# Nanobody variants against a Streptomyces allene oxide cyclase barrel-like domain-containing protein

Target sequence: MSDVGGRSCQVIHVESEELTTQCLITIELERGSLTMQSLWSGRTSSLDMAVTGGTGVYGNARGTARYWDIATPDERLRAEILR

Starting nanobody, numbered sequentially along the chain: QVQLVESGGALVQPGGSLRLSCAASGFTSSIIVVRWYRQAPGKEREWVAAINPIVDLTTYEDSVKGRFTISRDDARNTVYLQMNSLKPEDTAVYYCAAASKPSLYGGVIYFDDDHWGQGTQVTVSS

Nothing was measured in the laboratory, and all structures and effects on binding are computed predictions.

1. D56R replaced Asp56 in the binder's CDR2, which lay against target Asp3 and hydrogen-bonded through its backbone to target Arg43. The variant was inferior by the score, and the starting design remained the running best. Arg56 made no lasting contact with the target. A long, positively charged side chain may have been unwelcome so close to target Arg43.

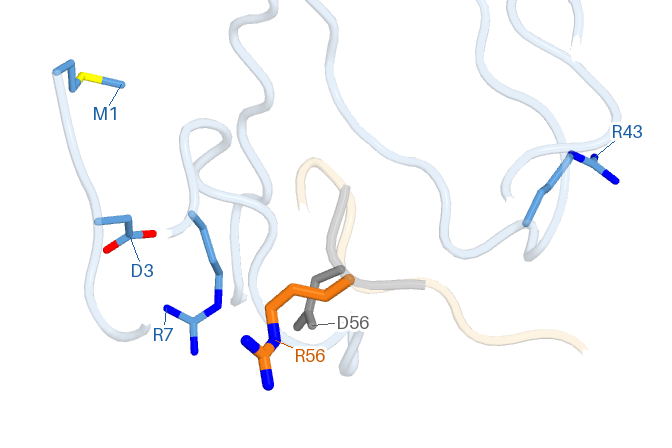
D56R, with the old side chain in gray, the new one in orange, and target Met1, Asp3, Arg7 and Arg43 in blue. These views use one predicted model apiece and draw its polar contacts as dashes; only those that persist from model to model count as bonds in the text.

2. V55W enlarged CDR2 Val55, which touched target Cys9, Ile25 and Trp40 and made a backbone hydrogen bond to Arg43. The substitution was predicted to impair binding and was dropped. Trp55 reached a wider hydrophobic patch, including target Leu47, Met49 and Tyr67, but gave up the Arg43 bond. Binder Arg35 also lost its salt bridge to target Glu75, and binder Asn52 its bond to target Tyr67. Accommodating the indole probably cost more than its added packing returned.

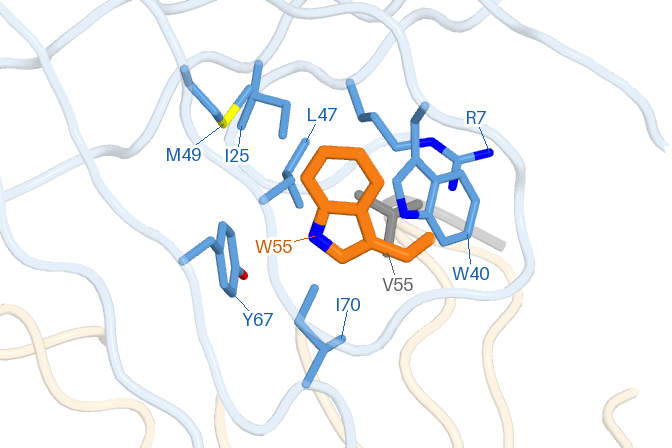
V55W among target Ile25, Trp40, Leu47, Met49, Tyr67 and Ile70.

3. I109D changed CDR3 Ile109, which sat against target Ile27, Leu29 and Leu77 and shared a backbone hydrogen bond with Leu77. By the score, this variant was far inferior to the running best. It could not be placed reliably on the target. The likely cause was the cost of stripping water from a carboxylate to bury it among aliphatic side chains.

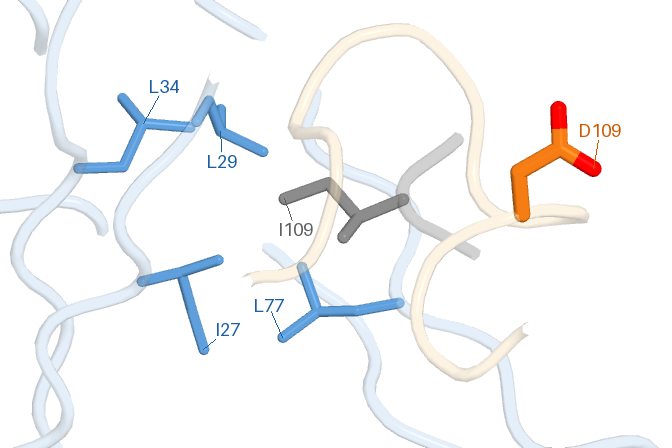
I109D laid onto the earlier design's pose, with target Ile27, Leu29, Leu34 and Leu77.

4. I54N put an amide in place of CDR2 Ile54, which contacted target Ile25. Predicted binding was essentially unchanged, and isoleucine stayed. Asn54 lay against target Arg7 and paired its backbone with that of Cys9, while binder Pro102 lost contact with target Leu29. The new contacts may have roughly offset the lost hydrophobic ones.

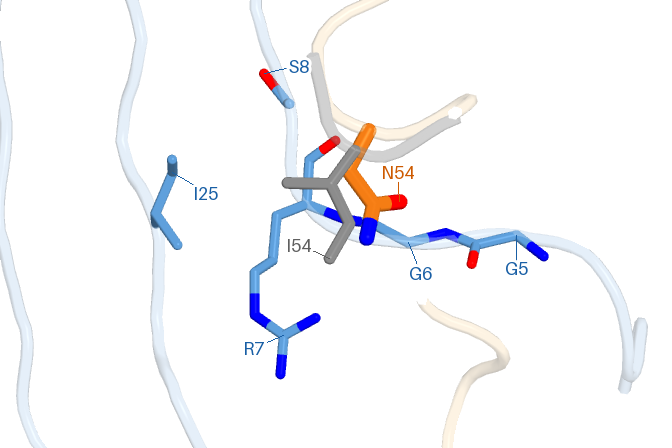
I54N beside target Gly5, Gly6, Arg7, Ser8 and Ile25.

5. A50Y introduced an aromatic ring at CDR2 Ala50, whose methyl group rested on target Ala71. This was predicted to impair binding severely, so the running best stood. No dependable bound arrangement emerged. There was probably too little room for tyrosine where the target loop carrying Ala71 met the nanobody.

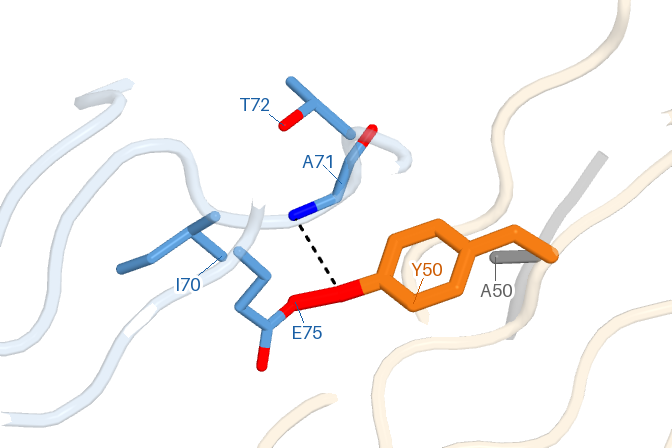
A50Y with target Ile70, Ala71, Thr72 and Glu75.

6. P53L replaced CDR2 Pro53, which only grazed target Arg7. The variant was superior by the score and became the running best. Leu53 itself merely brushed target Gly6 and Arg7, but neighbouring binder Ile54 gained a backbone-to-backbone hydrogen bond with target Ser8. Removing the proline ring may have freed CDR2 to align with the target's N-terminal segment, with leucine's own packing contributing little.

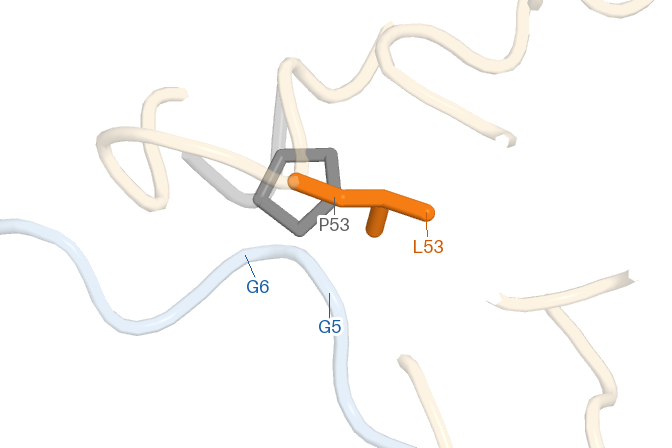
P53L near target Gly5 and Gly6.

7. R35K exchanged one positive residue for another in CDR1. Binder Arg35 lay against target Thr72 and Pro73, hydrogen-bonded to the Thr72 backbone and formed a salt bridge with Glu75. The variant was about level with the running best by the score and was not adopted. Lys35 retained only the Pro73 contact, so the contacts did not explain the tolerance. Its length or its charge near target Glu75 may have sufficed.

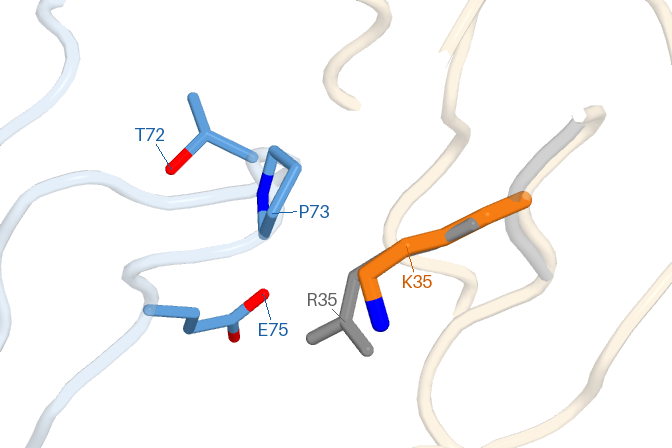
R35K with target Thr72, Pro73 and Glu75.

8. R35A shortened the same arginine, the partner of target Thr72, Pro73 and Glu75, to a methyl group. The substitution was predicted to impair binding greatly, and Arg35 was kept. The modelled complex was too uncertain for contacts to be assigned. Taken with the lysine variant, this suggested a need for a long, positive side chain, although neither variant separated length from charge.

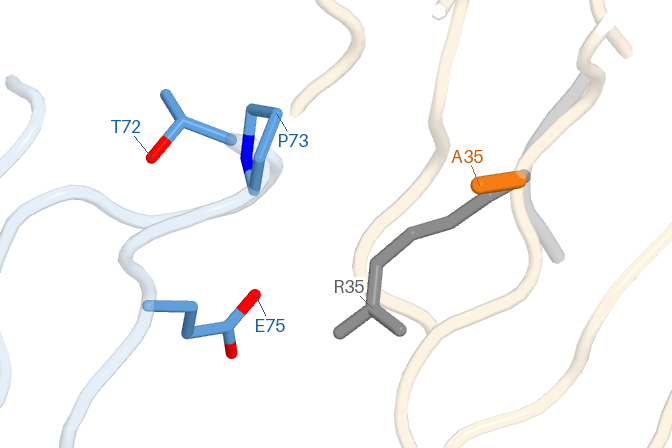
R35A beside target Thr72, Pro73 and Glu75.

9. N52S trimmed CDR2 Asn52, which hydrogen-bonded to target Tyr67 and Glu75 and touched Ile70 and Ala71. It was predicted to improve binding and joined P53L in the running best. Ser52 gave up those bonds and only skimmed Ile70 and Ala71. Elsewhere, binder Val33 met target Ala71, binder Arg35 bonded to that residue's backbone, and framework Trp47 reached target Thr72. Binder Ile54 left target Ile25, and binder Thr59 lost its bond to Ala71. A smaller residue plausibly let the target loop settle more snugly against the nanobody.

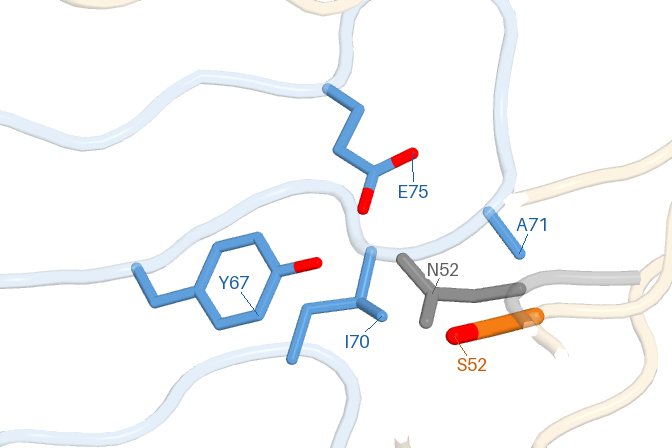
N52S with target Tyr67, Ile70, Ala71 and Glu75.

10. S52K placed a long, charged side chain where binder Ser52 lightly touched target Ile70 and Ala71. The result was far inferior by the score, and serine stayed. Lys52 formed a hydrogen bond to target Tyr67 and a salt bridge with Glu75, but binder Leu53 and Ile54 lost their backbone pairing with the target's Arg7–Ser8 stretch. Both asparagine and lysine made more direct polar contacts than serine yet fared worse, suggesting that small size and the fit of the surrounding loop mattered more.

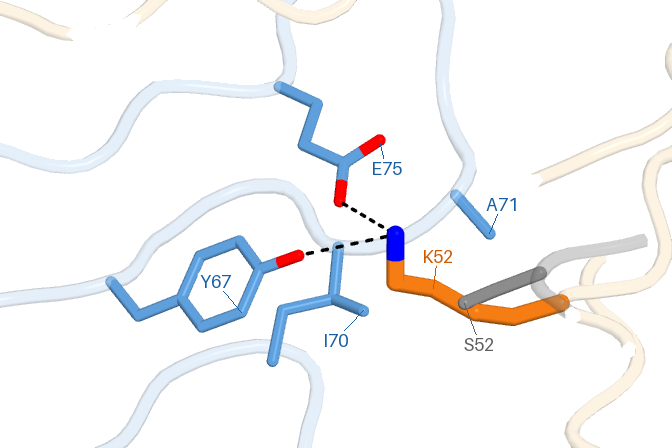
S52K among target Tyr67, Ile70, Ala71 and Glu75.

11. I109D was next made in the design carrying N52S and P53L, where binder Ile109 still contacted target Ile27, Leu29 and Leu77. It was again predicted to impair binding heavily and was discarded. As before, no credible binding orientation was found. The CDR2 substitutions apparently could not compensate for a charge in this hydrophobic patch.

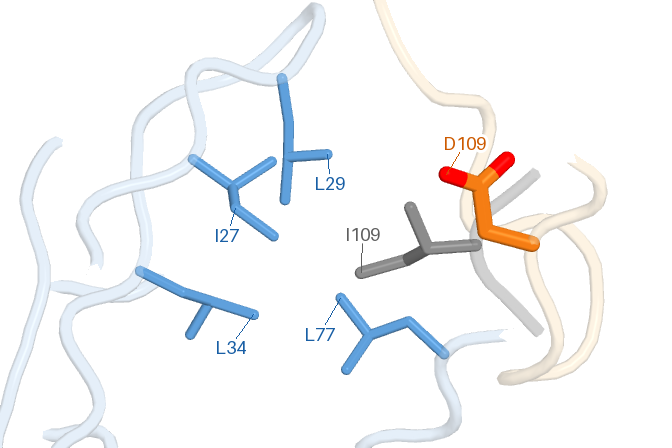
I109D with target Ile27, Leu29, Leu34 and Leu77.

12. Y110F removed the hydroxyl from CDR3 Tyr110, which leaned on target Arg76. The score hardly moved, leaving the running best in place. Phe110 kept the Arg76 contact, and binder Tyr37 gained one with target Pro73. The hydroxyl therefore seemed dispensable.

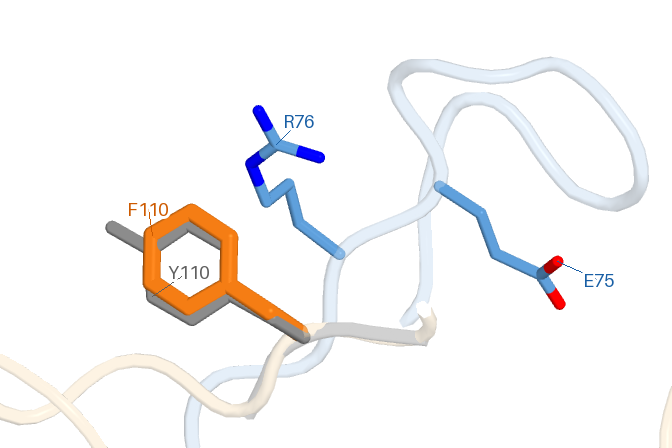
Y110F beside target Glu75 and Arg76.

13. Y110N replaced the same ring, lying on target Arg76, with a small amide. This was predicted neither to improve nor to impair binding appreciably, and tyrosine was retained. Asn110 still touched Arg76 and added a hydrogen bond to it. Aromaticity appeared unnecessary too, perhaps because arginine can interact with either a ring or a polar acceptor.

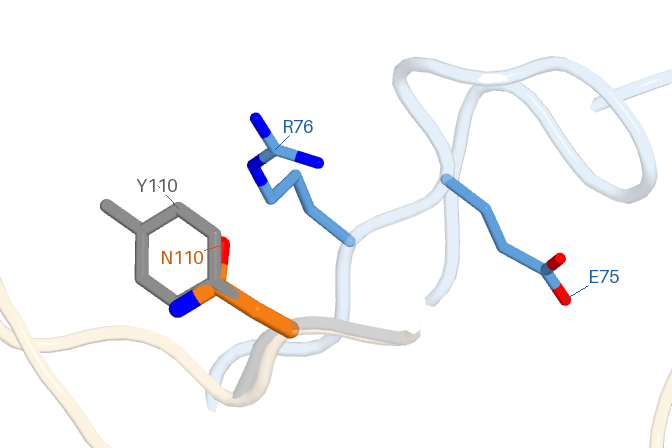
Y110N beside target Glu75 and Arg76.

14. D56S removed the charge of binder Asp56, which now lay against target Gly5 and Gly6 while keeping its backbone bond to Arg43. The variant was comparable by the score and was not carried forward. Ser56 preserved the Gly5 contact and the Arg43 bond, and hydrogen-bonded to the backbone of target Val4. The earlier arginine penalty thus probably came from what arginine added, since losing the acid cost little here.

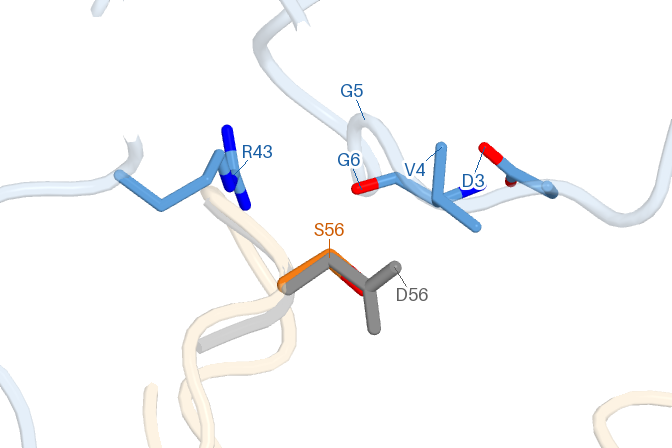
D56S with target Asp3, Val4, Gly5, Gly6 and Arg43.

15. F111L substituted an aliphatic side chain for CDR3 Phe111, which spanned target Ile27, Tyr67, Glu75, Arg76 and Leu77. Leucine was inferior by the score, so phenylalanine stayed. Leu111 reached only Tyr67 and Glu75. Hydrophobicity alone seemed insufficient, and the broad ring was probably needed to bridge these target residues.

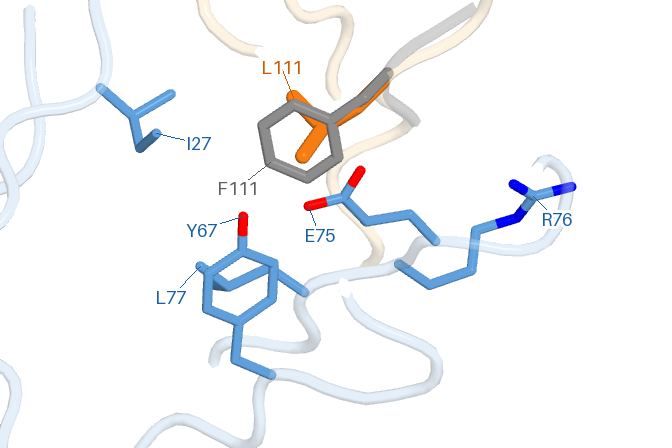
F111L among target Ile27, Tyr67, Glu75, Arg76 and Leu77.

16. D56G deleted the side chain of binder Asp56, next to target Gly5 and Gly6. Predicted binding stayed about the same, as did the choice of running best. Gly56 lost those contacts but kept its backbone bond to target Arg43, although binder Val55 lost its own. Aspartate, serine and glycine all preserved this bond at position 56 whereas arginine did not, which pointed to a mainly backbone role.

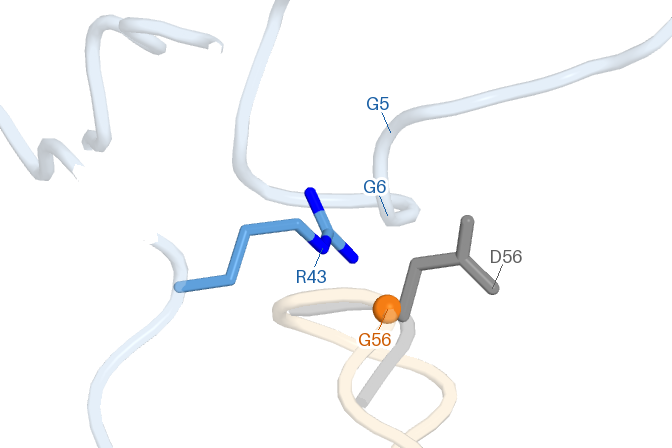
D56G near target Gly5, Gly6 and Arg43.

17. L104M altered CDR3 Leu104, which made only glancing contact with target Leu29 and Tyr58. The variant roughly tied with the running best by the score and was not kept. Met104 engaged both residues more fully. Binder Tyr37, Pro102 and Gly107 gained contacts with target Pro73, Leu29 and Ala79, respectively, while binder Thr59 left target Ala71. The contacts did not explain why this fuller interface brought no predicted benefit.

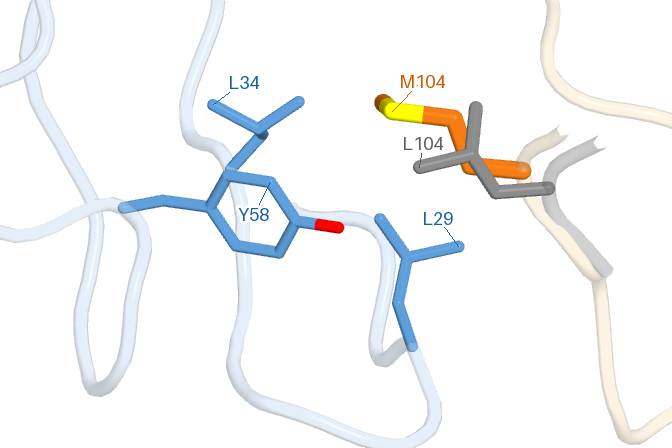
L104M with target Leu29, Leu34 and Tyr58.

The best design overall carried N52S and P53L. It was far superior to the starting design by the score, and its interface was predicted with confidence.

Final sequence: QVQLVESGGALVQPGGSLRLSCAASGFTSSIIVVRWYRQAPGKEREWVAAISLIVDLTTYEDSVKGRFTISRDDARNTVYLQMNSLKPEDTAVYYCAAASKPSLYGGVIYFDDDHWGQGTQVTVSS

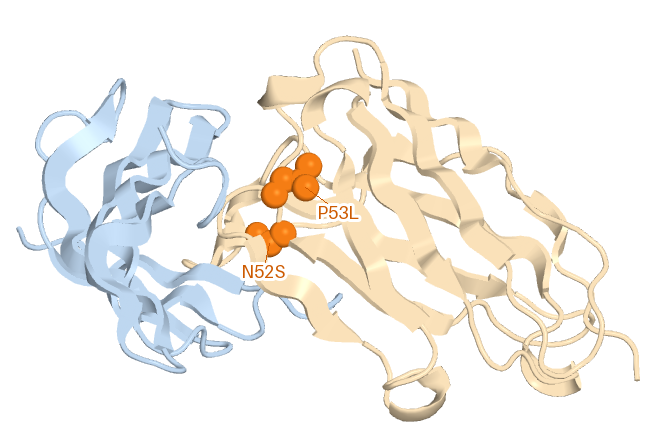
The final complex, with the target in pale blue, the binder in pale orange and the substituted side chains, Ser52 and Leu53, as orange spheres.

The predictions favored a hydrophobic CDR3 anchor on the target's strands. Binder Ile109 covered target Ile27, Leu29 and Leu77 and paired with the Leu77 backbone, while position 111 did better with an aromatic ring than with leucine. They also favored a long, positive side chain at binder position 35, either arginine or lysine, facing target Thr72, Pro73 and Glu75.

In CDR2, the predictions favored small residues at positions 50 and 52, opposite target Ile70 and Ala71, and leucine over proline at 53. This combination came with backbone pairing to target Arg7 and Ser8. Valine suited position 55, against target Cys9 and Trp40, better than tryptophan did. Binder positions 54, 104 and 110 tolerated the substitutions tried, and 56 accepted serine or glycine.

The changes to avoid, by these predictions, were an acid at binder position 109, truncation at 35, a smaller aliphatic residue at 111, bulk at 50, 52 or 55, and arginine at 56. Extra contacts from one side chain were a poor guide to predicted binding, especially when they came at the expense of hydrogen bonds elsewhere in the interface.